User: The target is a cupin type-2 domain-containing protein.

Target sequence: MAIPHVTPGQAIDIRPSADDPDGARTVALFKSRDLEVMRLVLTAGKALPPHKVAHEITIQCISGALAVTTDAGRHQLQAGQLLYLDREAVHDVLALEDAMALVTVVLP

Starting antibody Fv, with heavy (HC) and light (LC) chains each numbered sequentially: VH: QVQLQQSGADLVRPGASVKLSCTASGFDITFYNMHWVKQRPEQGLEWIGRISLFIRTIKYAPKFQDKATLTADTSSNTAYLQLSSLTSEDTAVYYCGRLLHSDSWGQGTTLTVSS VL: DIVMTQSQKLMSTSVGDRVSITCKASQIVDSNVAWYQQKPGQSPKPLIYLASYRHTGVPDRFTGSGSGTDFTLTINNVQSDDLADYFCLQYYSDPFTFGAGTKLELK

This is the structural model for those sequences.
């Protein structure tokens, strides 16, 4: 019950607010029964430490570039690109430059 | 296919301001960080800063905080570097680029500040 | 600011040799180091990112290694076309900083 906040069919703006340009932050955009979608924002050189989730996830790079590292290798993800990760995959995410991504998590 | 075309060489007087341009083709600058780098005749490379239009962030190296202003125009796909209160220390070649991508930087703009 | 030190300013070598260019960071920068080649009269060309990953189109005789504070660009089987300046860059924290460069020349 973390952060639901959007009704089905309601469009939301994923871009950081112009009123808070330096306050762009990683936030959950919504959580439904089956999905959680987060806006991931990382400053160049910053990383999320290795972690995993129970089900498949997607990472869609919207702006900048990321490196996603798994036990199978490292994948660069640029603006306009998407990847998915299998259930229980351990991964980390490193910003190669200031980056924003959408992360979609399938829920149990 | 990716190209960065920078404005031509410029000769300016001390105390003036100048605005250098960097026009991209083959990618949309809205969704990438655009970086500027200064190279002086004595071969040093100095990072000036970066602009990210979609995320709405601009970062400057402290040395350039009061010297440089980064802007961009998405309709012309062009990034700009404005330098103010020019001195002889600003005489350099200025490069633009995505920095951490495989494509080449711009060809560079030579700025000469001469009294 | 993180200082990137390239202790060798000038290196002389011969075609076919193996050359190692070093770069040392004043603080830990994990693997957030890039390498650039600049030939006379040209803009810098990206070679390596994340300390060890070659950019598209970079010959495999160029290899990067290191993590933490000590980084090396190795050129195997040096060619005459490799005459250039080589710079490291840290992008671990703002401001990004370059090494002063290493000029590679052929005998």

Model: All structures and binding effects here are model predictions, and experiments might show something different.

User: HC Phe31 hydrogen-bonds through its backbone to target Ser63 and Gly64, while HC Ser102 has no steady contact. Does HC p.Phe31Leu + HC p.Ser102Thr give the target a stronger partner than the starting baseline?

Model: No, a weaker one is predicted, so the baseline stays. Leu31 loses the Gly64 bond, and Thr102 makes no steady contact. The pose shifts and HC Asn33 loses its backbone bond to target Glu97, though neither substitution can be blamed alone.

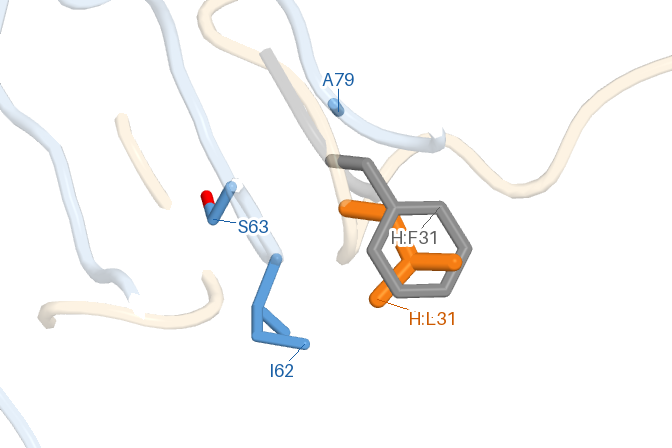
HC p.Phe31Leu near target Ile62, Ser63 and Ala79, with the old side chain gray, the new one orange and target residues blue. Throughout, dashed lines are the polar contacts of just the one model drawn; the discussion ignores those that don't recur across predictions.

User: LC Leu50 lies against target Arg74, Leu94 and Leu96, and LC Tyr53 against Arg74. Would LC p.Leu50Thr + LC p.Tyr53Lys mature affinity?

Model: No, predicted affinity stays about flat, and the baseline stands. Thr50 keeps only Arg74, which Lys53 merely grazes. HC Leu100 picks up target Leu96, perhaps compensating.

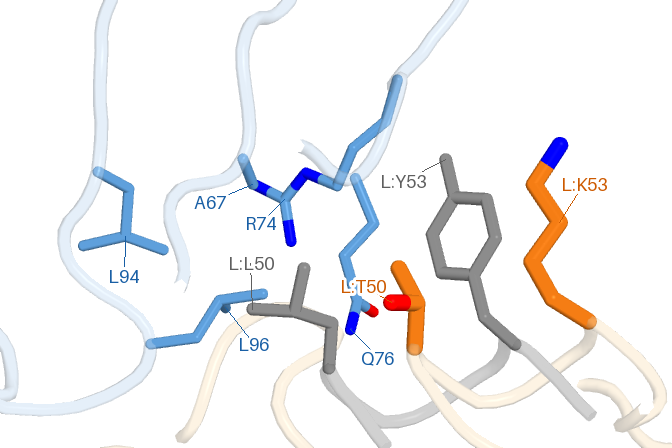
LC p.Leu50Thr + LC p.Tyr53Lys near target Arg74, Leu94 and Leu96.

User: LC Tyr92 brushes target Ala44 and Lys46, and LC Asp94 has no steady partner. Does LC p.Tyr92Trp + LC p.Asp94Leu tighten or loosen the complex?

Model: It loosens the modelled complex greatly and is discarded. No reliable binding arrangement emerges. The sparse original contacts don't explain this, though added bulk or the lost charge might disturb CDR-L3.

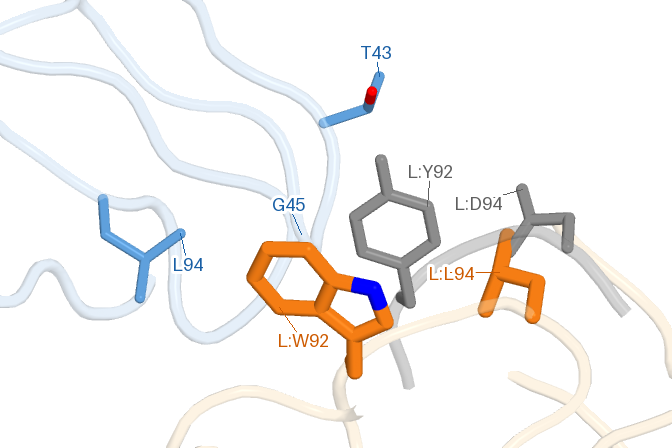
LC p.Tyr92Trp + LC p.Asp94Leu near target Thr43, Gly45 and Leu94.

User: HC Leu100 grazes target Gln76 and Leu96, and LC Leu50 meets target Arg74, Leu94 and Leu96. Is HC p.Leu100Gln + LC p.Leu50Met likely to hurt the interaction?

Model: Yes, it is predicted to hurt, so the baseline stays. Gln100 reaches target Glu97 and bonds to the Asp98 backbone, while Met50 moves to target Gly45. HC Thr57 loses its bond to Asp98. The new polar contact apparently fails to offset the losses.

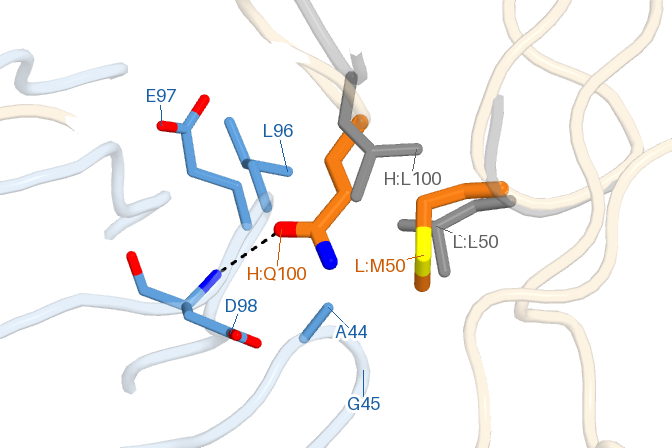
LC p.Leu50Met + HC p.Leu100Gln near target Gly45, Glu97 and Asp98, with the old binder laid onto the new pose.

User: HC Phe31 has backbone bonds to target Ser63 and Gly64, and LC Tyr53 rests on target Arg74. Is the HC p.Phe31Tyr + LC p.Tyr53Ser mutant an improvement?

Model: No, it is predicted to be roughly equal and is not kept. Ser53 lets go of Arg74. Tyr31 loses the Gly64 bond just as Leu31 does, so that loss alone probably doesn't explain the leucine mutant's decline.

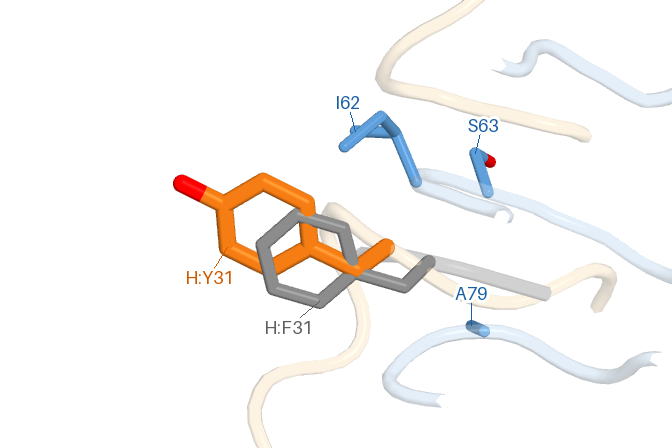
HC p.Phe31Tyr near target Ile62, Ser63 and Ala79.

User: HC Tyr32 touches target Ala79, and LC Leu50 spans target Arg74, Leu94 and Leu96. Does HC p.Tyr32Ala + LC p.Leu50Val make a stronger partner?

Model: No, an equivalent one in the model, leaving the baseline unchanged. Ala32 only skims target Ser63. Val50 retains Arg74 and Leu94, while HC Leu100 covers Leu96. Both positions seem to tolerate smaller side chains.

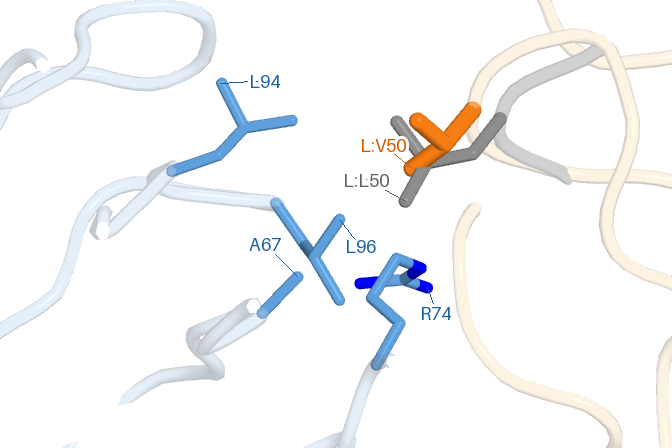
LC p.Leu50Val near target Arg74, Leu94 and Leu96.

User: HC Asn33, in CDR-H1, nestles against target Glu97 and Asp98, hydrogen-bonding to Glu97 and the Asp98 backbone. Would HC p.Asn33Arg mature affinity?

Model: No, it sharply erodes predicted affinity and is dropped. The model cannot place the antibody with confidence. Although arginine complements those acids in charge, it is probably too long for a spot where compact asparagine bonds at close range.

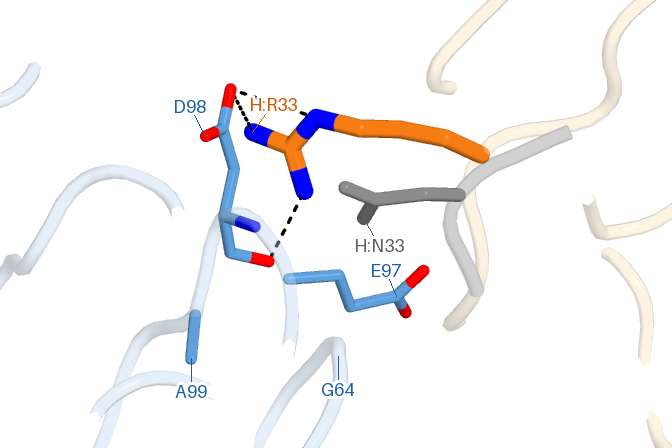
HC p.Asn33Arg near target Gly64, Glu97 and Asp98.

User: HC His101, in CDR-H3, contacts target Gln78 and hydrogen-bonds to Glu97. Does HC p.His101Phe tighten or loosen the complex?

Model: It tightens the modelled complex and becomes the baseline. Phe101 lies against target Ala65, Gln76, Leu96 and Glu97, a partly nonpolar surface that plausibly suits a hydrophobic ring. Histidine's bond is gone, but HC Arg98 now forms a salt bridge with Glu97 and bonds to Gln78.

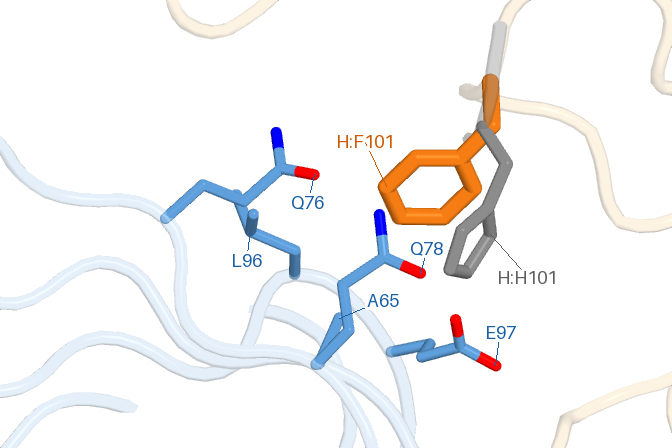
HC p.His101Phe near target Ala65, Gln76, Leu96 and Glu97.

User: HC Leu53 has no steady contact, and LC Tyr91 skims target Ala44, Gly45 and Leu96. Is HC p.Leu53Ile + LC p.Tyr91His likely to hurt?

Model: No, it should actually help, by prediction, and both substitutions join the baseline. Ile53 still has no steady partner, and His91 only brushes Gly45 and Leu96, so their own contacts don't explain the gain. It may be indirect, as HC Ile55 settles against target Ser63 and HC Leu100 against Leu96.

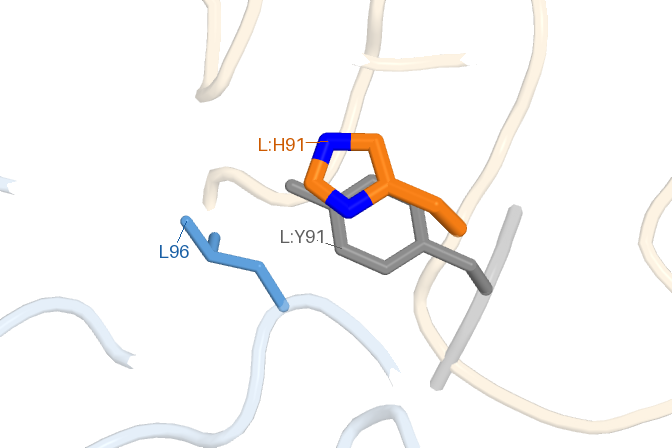
LC p.Tyr91His near target Leu96.

User: HC Leu100 now rests on target Leu96, and LC Asn32 grazes target Gly45 and Leu94. Does HC p.Leu100Met + LC p.Asn32Leu improve on the baseline?

Model: No, the prediction is roughly equal, so neither is kept. Leu32 meets target Leu94 and Leu96, but Met100 has only glancing contacts. Hydrophobic packing may simply move from one chain to the other.

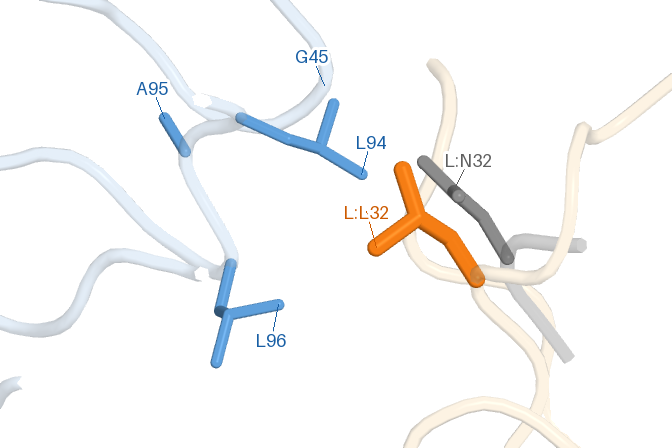
LC p.Asn32Leu near target Gly45, Leu94 and Leu96.

User: HC Thr57, in CDR-H2, hydrogen-bonds to target Asp98, and LC Phe96 lies against target Ala44. Does HC p.Thr57Arg + LC p.Phe96Trp give a stronger partner?

Model: Yes, a stronger one is predicted, and both carry forward. Arg57 forms a salt bridge with Asp98 and bonds to target Thr43 and the Ala24 backbone. Trp96 only grazes target Ala44 and Leu96. Arginine's reach and charge look like the explanation, but no mutant separates the two substitutions.

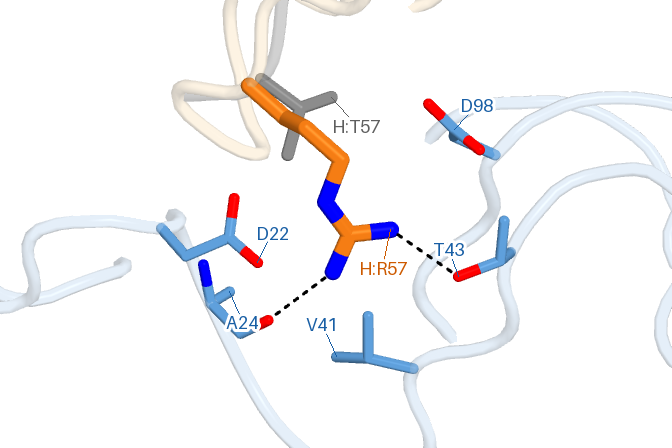
HC p.Thr57Arg near target Ala24, Thr43 and Asp98.

User: HC Tyr32 still touches target Ala79. Would HC p.Tyr32Phe mature affinity?

Model: No, computed affinity is about flat, and tyrosine stays. Phe32 touches target Gln78 and Glu97 as well as Ala79, to no clear benefit. The hydroxyl seems dispensable.

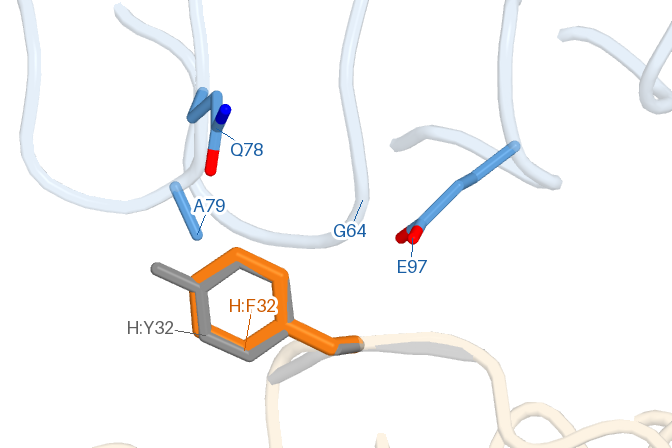
HC p.Tyr32Phe near target Gln78, Ala79 and Glu97.

User: HC Arg50 and Arg57 both form salt bridges with target Asp98, and Arg57 also bonds to target Ala24 and Thr43. Does HC p.Arg50Leu + HC p.Arg57Leu tighten or loosen the complex?

Model: It loosens the modelled complex greatly, and the baseline stands. Leu57 rests on Asp98 and Leu50 hardly reaches it, while HC Ser52 loses its bond to it too. Replacing an acid's charged partners with hydrocarbon is probably costly, though each arginine's share is unknown.

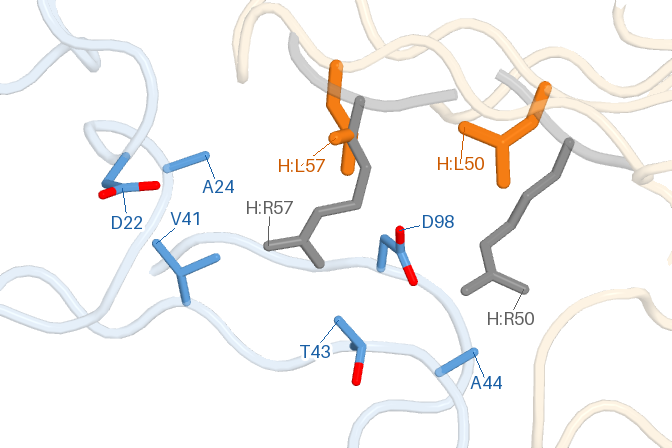
HC p.Arg50Leu + HC p.Arg57Leu near target Ala24, Thr43 and Asp98.

User: LC Tyr53, in CDR-L2, lies against target Arg74. Is LC p.Tyr53Trp likely to hurt?

Model: No, the predicted interaction stays about the same, and the substitution is not kept. Trp53 extends to target Ala67 and His75, but LC Tyr49 loses its hold on Arg74. Given the similar results for mutants carrying lysine or serine, this position appears permissive.

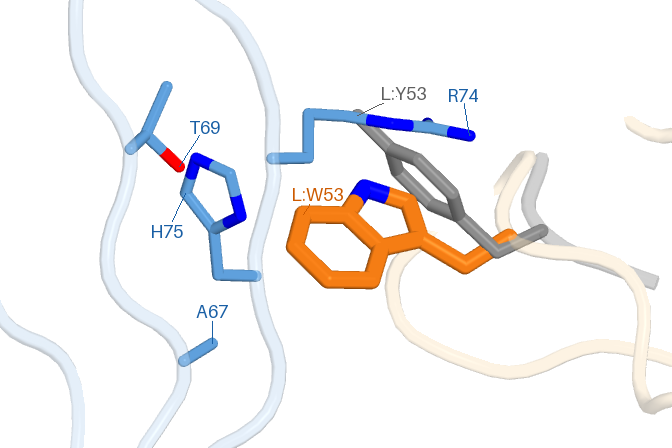
LC p.Tyr53Trp near target Ala67, Arg74 and His75.

User: HC Ile55 sits against target Asp98, Ala99 and Met100, with a backbone bond to target Ala24. Is HC p.Ile55Leu an improvement?

Model: No, it is roughly equal in the model, so isoleucine stays. Leu55 keeps the packing but not the Ala24 bond, suggesting that either aliphatic shape serves.

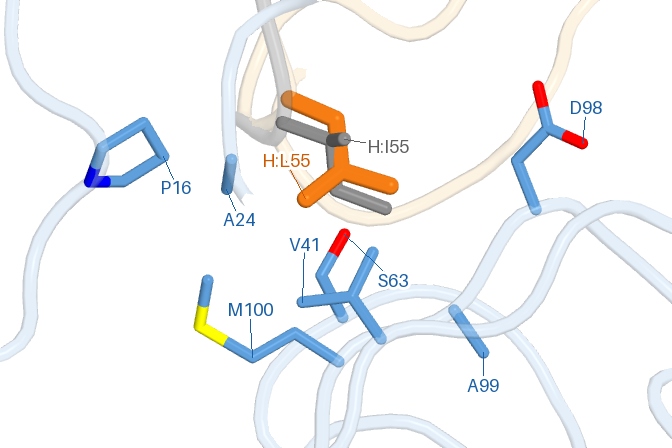
HC p.Ile55Leu near target Ala24, Asp98, Ala99 and Met100.

User: Which design comes out best, and what does this target want?

Model: The best carries HC p.Leu53Ile + HC p.Thr57Arg + HC p.His101Phe + LC p.Tyr91His + LC p.Phe96Trp. It is predicted to bind far better than the start, with a confidently modelled interface.

Final sequence: VH: QVQLQQSGADLVRPGASVKLSCTASGFDITFYNMHWVKQRPEQGLEWIGRISIFIRRIKYAPKFQDKATLTADTSSNTAYLQLSSLTSEDTAVYYCGRLLFSDSWGQGTTLTVSS VL: DIVMTQSQKLMSTSVGDRVSITCKASQIVDSNVAWYQQKPGQSPKPLIYLASYRHTGVPDRFTGSGSGTDFTLTINNVQSDDLADYFCLQHYSDPWTFGAGTKLELK

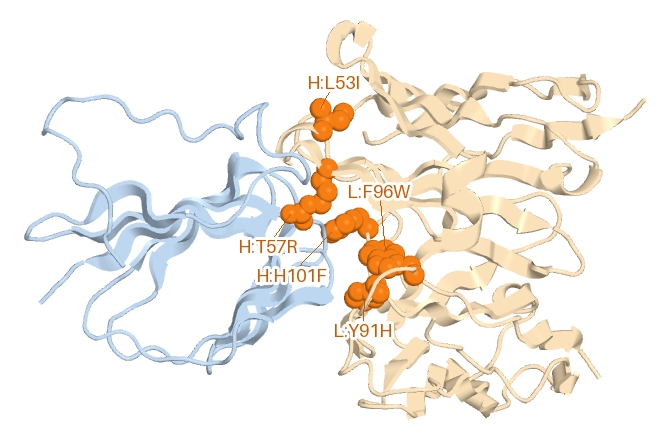
The whole final complex, with the target pale blue, the binder pale orange and side chains that differ from the start as orange spheres.

The predictions favor charged and polar partners around target Glu97 and Asp98: arginines at HC 50, 57 and 98, with compact Asn33 and Ser52 alongside. They also favor hydrophobic cover nearby, from HC Phe101 over target Ala65 and Leu96, HC Leu100 and LC Leu50 at Leu96, and HC Phe54 and Ile55 at target Met100.

HC 32 and LC 53 tolerate varied side chains, and extra contacts there bring no predicted gain. The predictions argue most strongly against arginine at HC 33, leucines replacing both HC Arg50 and Arg57, and LC Trp92 together with LC Leu94.